The starting design is a 91-residue helical minibinder that lays its third helix across the strands and adjoining loops of a bacterial DUF3224 domain-containing protein. All structures and outcomes here are computed predictions, untested by experiment.

Target sequence: MIPTTCSGSIRTSRRRAPKGWATDMTSQSNITFAIKAWDEKPYNELPGELKMTRASVAYTYQGDIEGDSTLDYLMVYRPDESGSFVGLERIIGRVAGRAGSFVIQHTGTFSKTDVDGTFFVVPQSGTNELAGLRGEGEIKLSGHAERYPMKFDFYFE

Starting binder sequence: SLLEAVEELEEELADEDVSPEEFLRMLERLRRYLEESGFGSYFRRFMALSTIMYIERKAKGRSEDSPEFQEAKRIFRNHLENLRRQAEEEQ

Folding the sequences together gives this model.
């Protein structure tokens, strides 16, 4: 039974996510994250070749995602210091009030000032109340900030 | 240098008498060094600056005894450790 409370209390009893989209993603995307740690090390380094690194990262989330995550990026830099990345991120917390954990898979590019990434929920990675979570989204950043927006379109199978 | 700045900040932060006002000034010093140095890639500096902004928000307006300020100090110590290691690798 999906609880009926829509007031934002812990475990609201009314608001259930229908199969498909969250109710109003275009007007009120309130998911943000902040970077708590970024520890980047050389990876697969060869003289004269593009620089590759691994970053061990921690985020904290507010909004329709609440909780904390750990993430590993693998990155490659071009000579102009732009680059490409892939990553796997485990988020532990809540999605639209449902408690559990899940994994998202990232891919994207960055430049000196911008990040352009997309991600999707790894199928079957949702635990507890997040069982069946599916979705995808994007992270587009320009300039540094305390918190960054995340676009996330999700549903439960 | 950024490495020297980080080492100085680590020593100052190890002093448990750091007030919230002093702590915010330490964050500003690190921010300035990151913006002015050639440390790492632009992207790495970008992420490091974002972390400073988060730490600043957690500490601002908090008392010395607050859990938020103590958490901000903990995050900052970790941030400095990561930056020091990275700065050493670039030498």
């Amino acid at each position: 039974m999906i609880p009926t409370t829509c007031s934002g209390s812990i475990r609201t009893s009314r608001r259930r996510a229908p199969k498909g989209w969250a109710t109003d993603m275009t007007s009120q995307s309130n998911i943000t994250f902040a970077i708590k740690a970024w520890d980047e090390k050389p990876y697969n380094e060869l003289p004269g070749e593009l620089k590759m690194t691994r970053a061990s990262v921690a985020y904290t989330y507010q909004g329709d995602i609440e909780g904390d995550s750990t993430l590993d990026y693998l990155m490659v830099y071009r000579p102009d210091e732009s680059g490409s990345f892939v990553g796997l991120e485990r988020i532990i917390g809540r999605v639209a009030g449902r408690a559990g954990s899940f994994v998202i898979q990232h891919t994207g590019t960055f430049s000196k000032t911008d990040v352009d990434g997309t991600f999707f929920v790894v199928p079957q990675s949702g635990t507890n109340e997040l069982a069946g979570l599916r979705g995808e989204g994007e992270i587009k950043l320009s300039g540094h900030a305390e918190r960054y927006p995340m676009k996330f379109d999700f549903y439960f199978e | 240098s950024l490495l020297e700045a980080v080492e100085e900040l680590e020593e100052e932060l190890a002093d448990e008498d750091v007030s919230p006002e002093e702590f915010l000034r330490m964050l500003e010093r690190l921010r300035r060094y990151l913006e002015e140095s050639g440390f790492g890639s632009y992207f790495r500096r970008f992420m490091a600056l974002s972390t400073i902004m988060y730490i600043e928000r957690k500490a601002k307006g908090r008392s010395e005894d607050s859990p938020e300020f103590q958490e901000a100090k903990r995050i900052f110590r970790n941030h400095l450790e990561n930056l020091r290691r990275q700065a050493e690798e670039e030498q």

On helix 3, the binder's F43 and M47 meet a hydrophobic patch around target W38. Binder F46, L49, S50, M53 and R57 face the target loop from G143 to Y148, while T51 and Y54 lie over the strand carrying target I35. Helix 4 adds contacts near target D39.

## Variant 1: M53→Y

With M53→Y in helix 3, predicted binding is essentially unchanged. The methionine lies against target H144, A145 and E146, and the tyrosine keeps A145 and E146. Elsewhere, binder Y42 trades its backbone hydrogen bond to target E81 for bonds to S111 and K112, and binder F43 loses target W38 and V115. The rearrangement brings no net benefit, so the starting design remains the baseline.

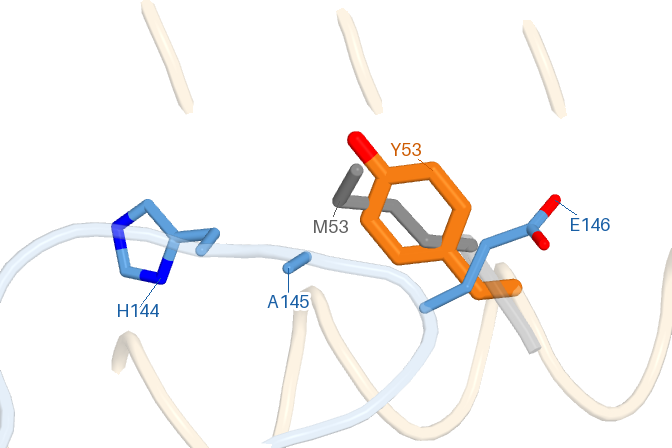
M53→Y beside target H144, A145 and E146, with the old side chain gray, the new one orange and target residues blue. Each close-up shows one of several predicted models, with close polar atoms joined by dashes; the description keeps to bonds found in a majority of the models.

## Variant 2: F23→I

The predicted effect of F23→I, in helix 2, is positive. Neither side chain makes a lasting contact with the target, so the contacts do not explain the gain. Isoleucine may suit the binder's own packing better, though that is only an inference. This variant becomes the baseline.

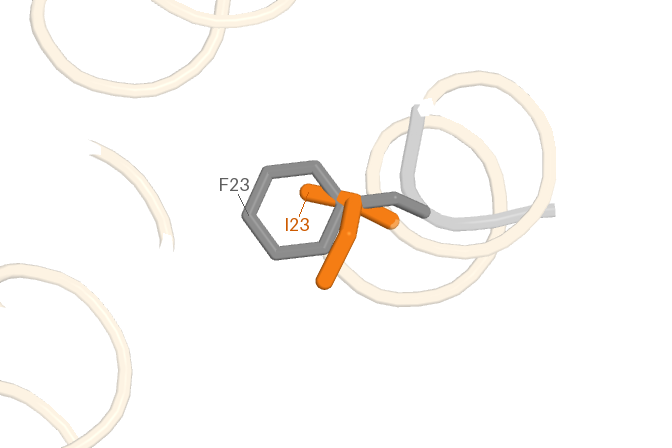
F23→I, with no target residue near enough to be drawn.

## Variant 3: F46→Y

F46→Y, in helix 3, scores about level with the baseline. Both rings touch target T113, G143 and H144, but the tyrosine loses Y148, while binder S41 picks up target E81. The added hydroxyl finds no hydrogen-bond partner on the target, which may be why it adds nothing. The mutation is not kept.

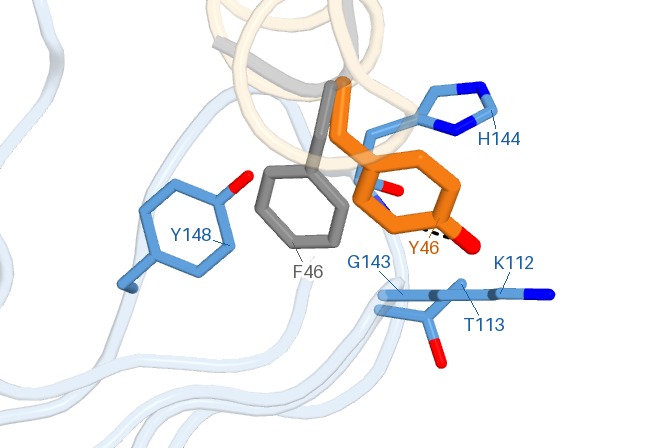
F46→Y among target K112, T113, G143, H144 and Y148.

## Variant 4: L49→Y

Computed binding goes down sharply with L49→Y in helix 3. Either residue rests on target H144, so the differences lie elsewhere. Binder Y42 loses its backbone hydrogen bond to target E81, F43 moves from target V115 to Y73, and F46 from target G143 to L141. The bulkier ring probably disturbs the seating of its neighbours, and leucine stays.

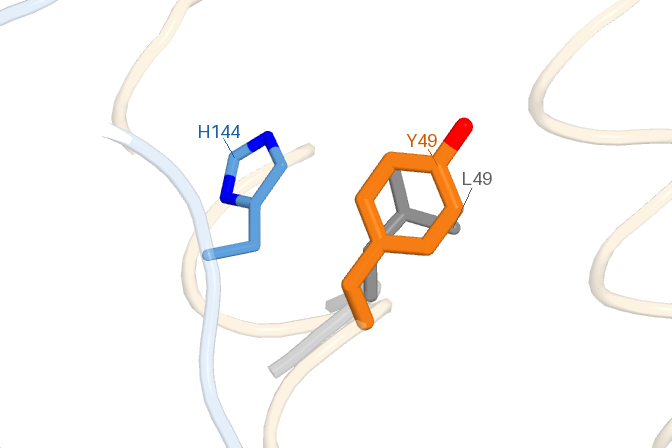
L49→Y next to target H144.

## Variant 5: Y54→F

Removing a hydroxyl from helix 3 with Y54→F leaves the modelled interaction much as it was. Phenylalanine covers the same target residues as tyrosine: A34, K36, T60 and E146. This suggests that the contact depends on the side chain's carbon surface, with little help from the hydroxyl. The baseline keeps tyrosine.

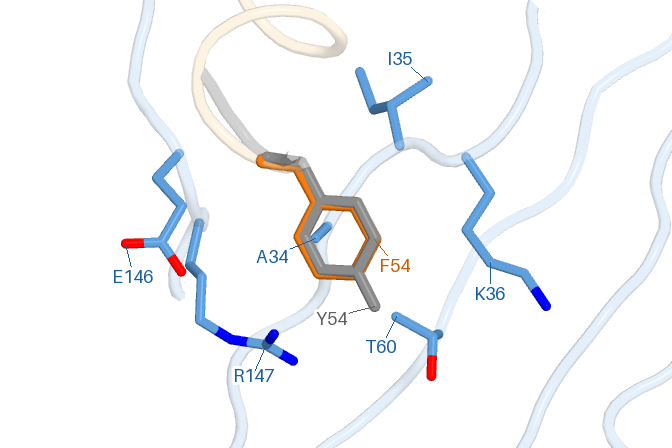
Y54→F with nearby target residues, including A34, K36, T60 and E146.

## Variant 6: S50→F

S50→F, midway along helix 3, makes predicted binding far weaker and is dropped. The serine hydrogen-bonds to target Y148 and to the backbone of A145. Phenylalanine touches target I35, R147 and Y148 but cannot make those bonds. The binder also shifts on the target, with Y42 losing target E81 and K112, and F43 losing W38. A large ring seems a poor fit where a small polar group sat close against the loop.

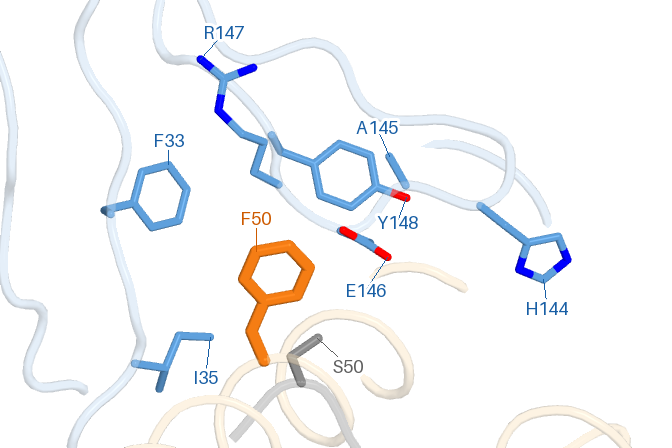
S50→F amid target F33, I35 and the loop from H144 to Y148.

## Variant 7: R57→E

Reversing a charge on helix 3 with R57→E has a neutral predicted effect. The arginine forms a salt bridge with target E146, and the glutamate gives this up while still touching the same residue. Salt bridges open to water often contribute little, which may be the case here. Arginine is retained.

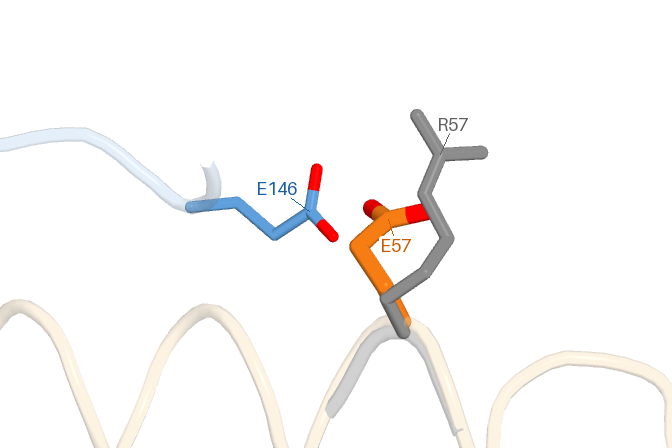
R57→E alongside target E146.

## Variant 8: F46→W

With F46→W in helix 3, the modelled interaction gets stronger. Tryptophan keeps the contacts with target T113, G143 and H144 and extends to K112, D114, V115 and L141. It also hydrogen-bonds to target Y148, which phenylalanine only rested against, although binder L49 loses target H144. Since tyrosine made no difference here, the gain plausibly comes from the indole's broader surface and the placement of its NH. W46 joins I23 in the baseline.

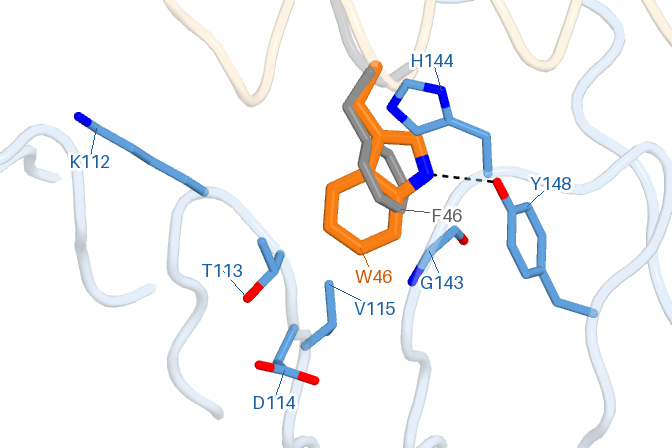
F46→W between the target stretch from K112 to V115 and target G143, H144 and Y148.

## Variant 9: Q86→R + E89→L

The helix 4 pair Q86→R + E89→L scores below the baseline. Q86 touches target D39 and E40 and hydrogen-bonds to the E40 backbone. Arginine instead forms a salt bridge with D39, but also brings its positive charge close to target K41. Leucine gives up the contact that E89 made with target P42, and binder R44 loses its salt bridge to E40. The cost cannot be assigned to either mutation alone, and neither is kept.

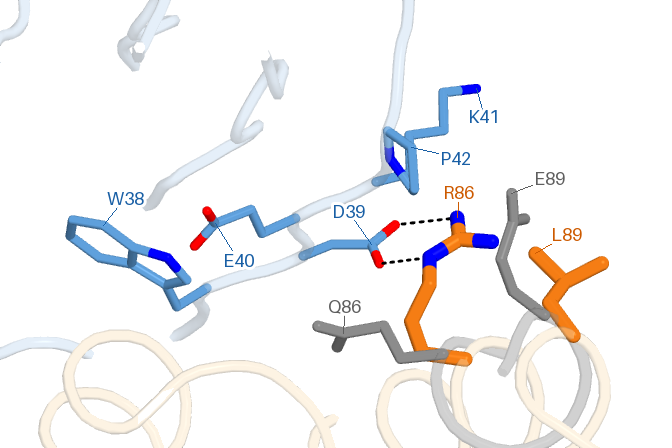
Q86→R + E89→L along the target segment from W38 to P42.

## Variant 10: M47→V + M53→Y

Combining M47→V + M53→Y in helix 3 has a strongly negative predicted effect. M47 spans target I35 and W38, whereas valine reaches only W38. Y53 keeps the methionine's partners, target H144, A145 and E146, and elsewhere binder S41 loses its hydrogen bond to target Y77. M53→Y alone was neutral on an earlier baseline, so suspicion falls on the valine, which is short and less suited to a helix. A joint effect remains possible, and both methionines stay.

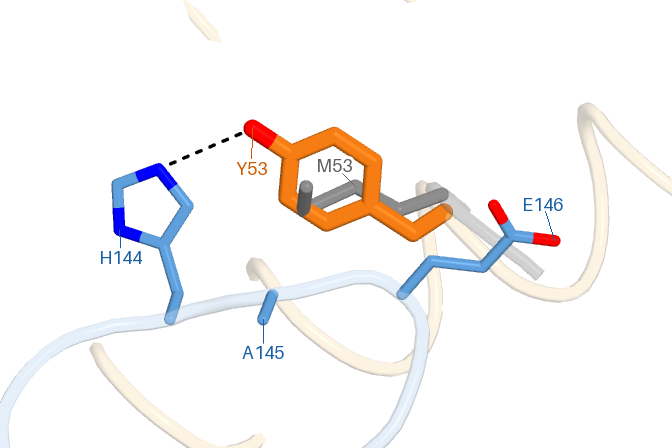
The M53→Y mutation of this pair, beside target H144, A145 and E146.

## Variant 11: Q86→M

Predicted binding is much weaker with Q86→M in helix 4. Methionine touches target W38 and E40, but loses D39 and the glutamine's hydrogen bond to the E40 backbone. Farther off, the bond from binder S41 to target Y77 disappears, as does the contact of W46 with target K112. The drop may reflect this wider loosening as well as the missing amide. The baseline is unchanged.

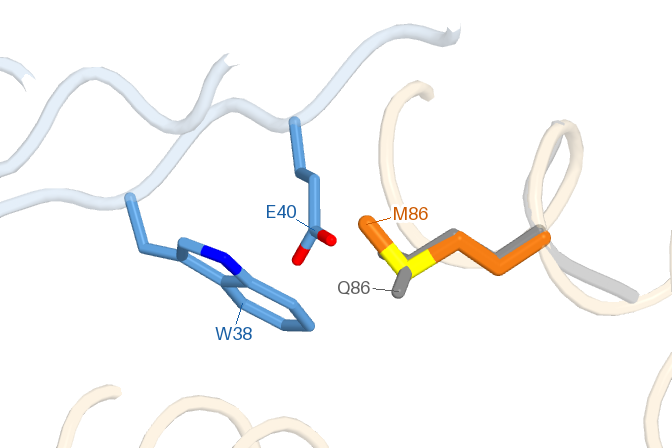
Q86→M near target W38 and E40, with the old binder laid onto the new pose.

## Variant 12: R44→Q + T51→I

Computed binding goes up with R44→Q + T51→I, both in helix 3. Glutamine stays against target E40, giving up the arginine's salt bridge but also removing a positive charge near target K51. At binder position 51, threonine touches target K36 and hydrogen-bonds to the I35 backbone; isoleucine trades that bond for packing along I35, K36, A37 and W38. Binder Q86 also gains a hydrogen bond to the W38 backbone.

Better coverage of the strand and relief of charge repulsion are both plausible causes, and this variant cannot separate them. Both mutations enter the baseline.

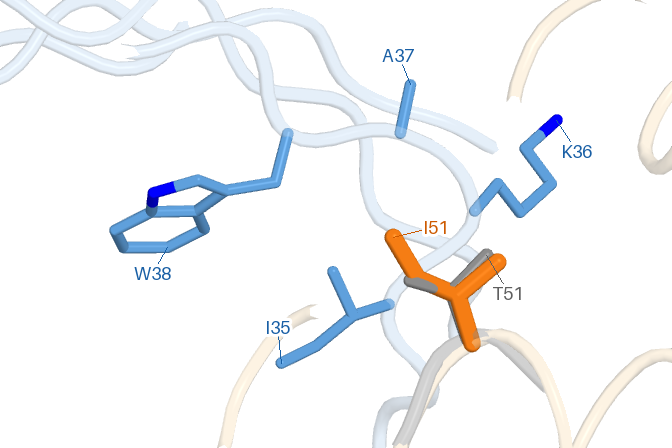
The T51→I mutation of this pair, against target I35, K36, A37 and W38.

## Variant 13: Y54→L

Y54→L, in helix 3, makes no appreciable difference to predicted binding. Leucine still reaches target A34, K36 and E146 but not T60, and binder W46 loses target L141. Taken with the phenylalanine variant, this suggests that the position needs neither a hydroxyl nor an aromatic ring. Tyrosine stays in place.

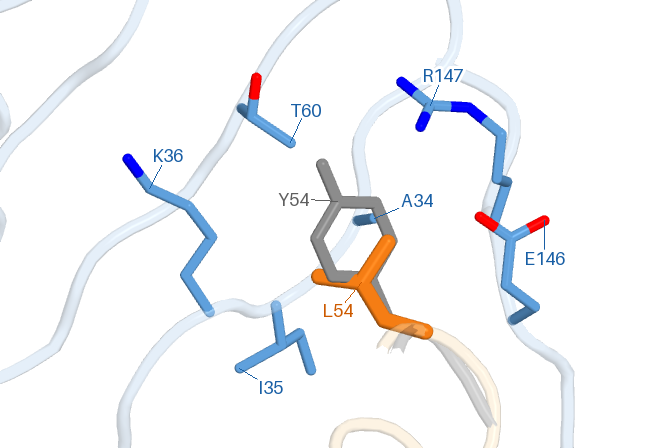
Y54→L with surrounding target residues, including A34, K36, T60 and E146.

## Variant 14: Y42→A

The modelled interaction holds steady when Y42→A removes a ring from the start of helix 3. Alanine keeps the backbone hydrogen bond to target E81 and the contact with K112. The packing against E81 goes, as does the contact between binder E89 and target P42. The ring thus appears dispensable, though the mutation is not carried forward.

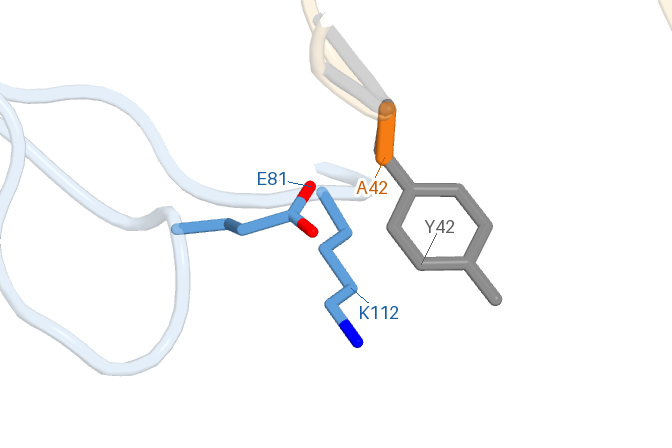
Y42→A beside target E81 and K112.

## Variant 15: I51→Y

I51→Y, in helix 3, scores far below the baseline. Isoleucine fits along the target strand from I35 to W38, but with tyrosine the binder cannot be placed reliably, so there are no new contacts to interpret. Threonine and isoleucine are both accommodated here, which suggests that the long, rigid ring is too large for the space. Isoleucine is kept.

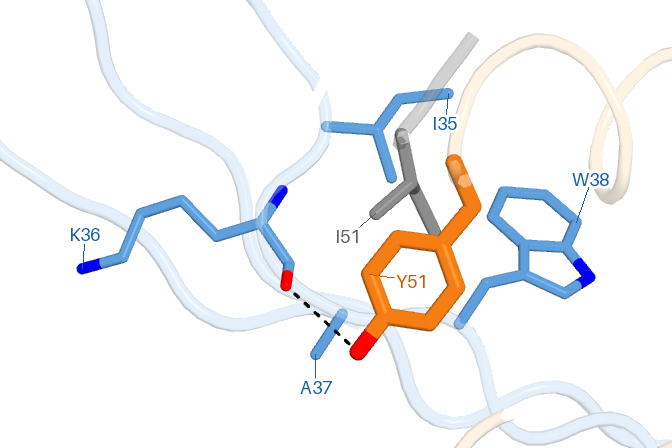
I51→Y with target I35, K36, A37 and W38.

## Variant 16: Q86→M

On a baseline that now carries Q44 and I51, Q86→M leaves computed binding about the same. Methionine retains target E40 but loses D39 and the hydrogen bonds to the W38 and E40 backbone. This time binder Q44 forms a hydrogen bond to E40, and the S41 and W46 contacts survive. These differences may explain why the large penalty of variant 11 does not recur. The baseline keeps glutamine.

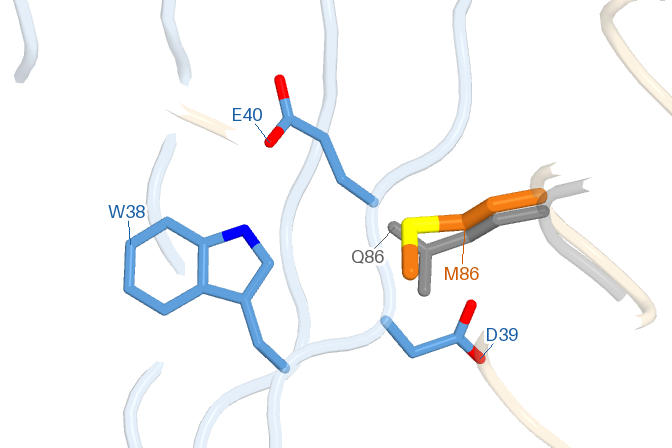
Q86→M next to target W38, D39 and E40.

## Variant 17: M47→G + R57→M

The modelled interaction gets weaker with M47→G + R57→M in helix 3. Glycine loses target I35 and only grazes W38, while M57 touches target E146 just as arginine does in this baseline. Binder F43 also loses target V115, and W46 loses K112 and T113, though Y42 and F43 find other contacts. Position 57 tolerated glutamate earlier, so the likelier cause is glycine, which leaves a gap and tends to destabilize helices. It is not tested alone, however, and neither mutation is kept.

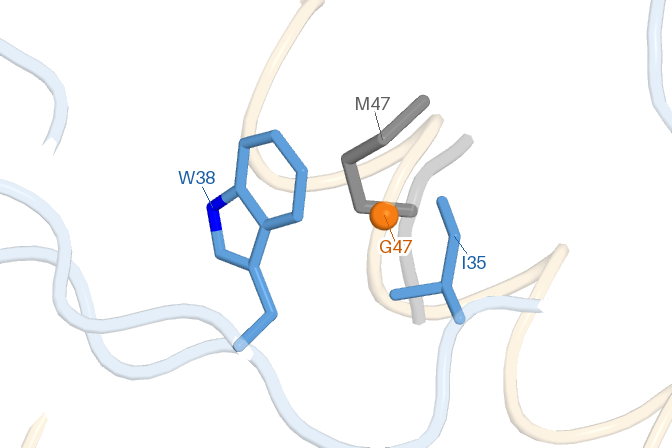
The M47→G mutation of this pair, by target I35 and W38.

## Variant 18: M53→A

Shortening a helix 3 side chain with M53→A has little predicted effect. Alanine keeps target E146 but loses H144 and A145, and binder S50 loses its hydrogen bond to the A145 backbone. With tyrosine also tolerated on its own, position 53 seems fairly indifferent to size. Methionine remains.

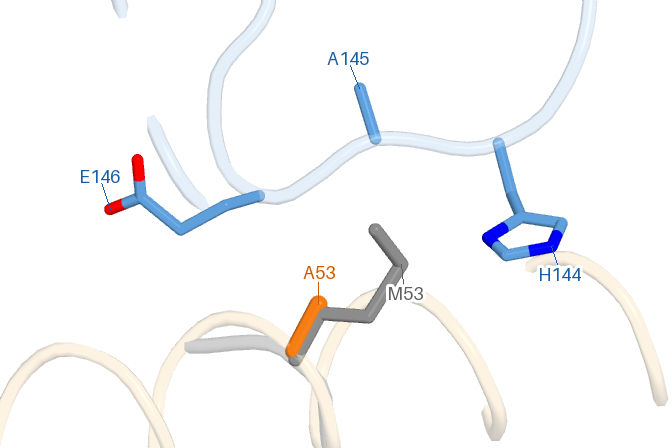
M53→A facing target H144, A145 and E146.

## The final design and what the target favors

The best design is variant 12, which carries F23→I + R44→Q + F46→W + T51→I. Its predicted binding is far stronger than that of the start, and its interface is modelled with confidence.

Final binder sequence: SLLEAVEELEEELADEDVSPEEILRMLERLRRYLEESGFGSYFQRWMALSIIMYIERKAKGRSEDSPEFQEAKRIFRNHLENLRRQAEEEQ

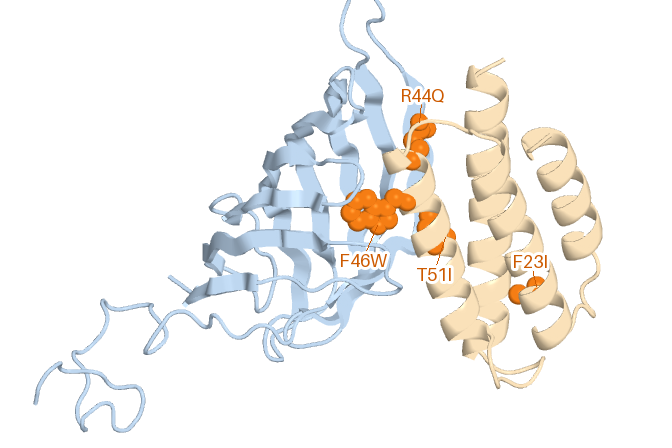
The final complex, with the target pale blue, the binder pale orange and the side chains that differ from the start as orange spheres.

The predictions favor a closely fitted, largely hydrophobic face on helix 3. Binder position 46 does best with tryptophan, which spans the target segments around T113 and G143 and hydrogen-bonds to Y148. Position 47 appears to want a long nonpolar side chain over target I35 and W38, although it was shortened only in paired mutations. Binder F43, never mutated, covers the adjoining patch of target W38, M75, F110 and V115. A small hydrogen-bonding serine suits position 50, and isoleucine at 51 is favored together with a neutral glutamine at 44.

On helix 4, glutamine at 86 is the safest choice tried, since it hydrogen-bonds to the target backbone and the cost of replacing it depends on the rest of the design. Away from the interface, isoleucine is preferred to phenylalanine at 23. Binder positions 42, 53, 54 and 57 touch the target but tolerate the single mutations tried. The predictions argue most clearly against shortening M47 and against bulky aromatic rings at binder positions 49, 50 and 51, where the helix seems to have little room to spare.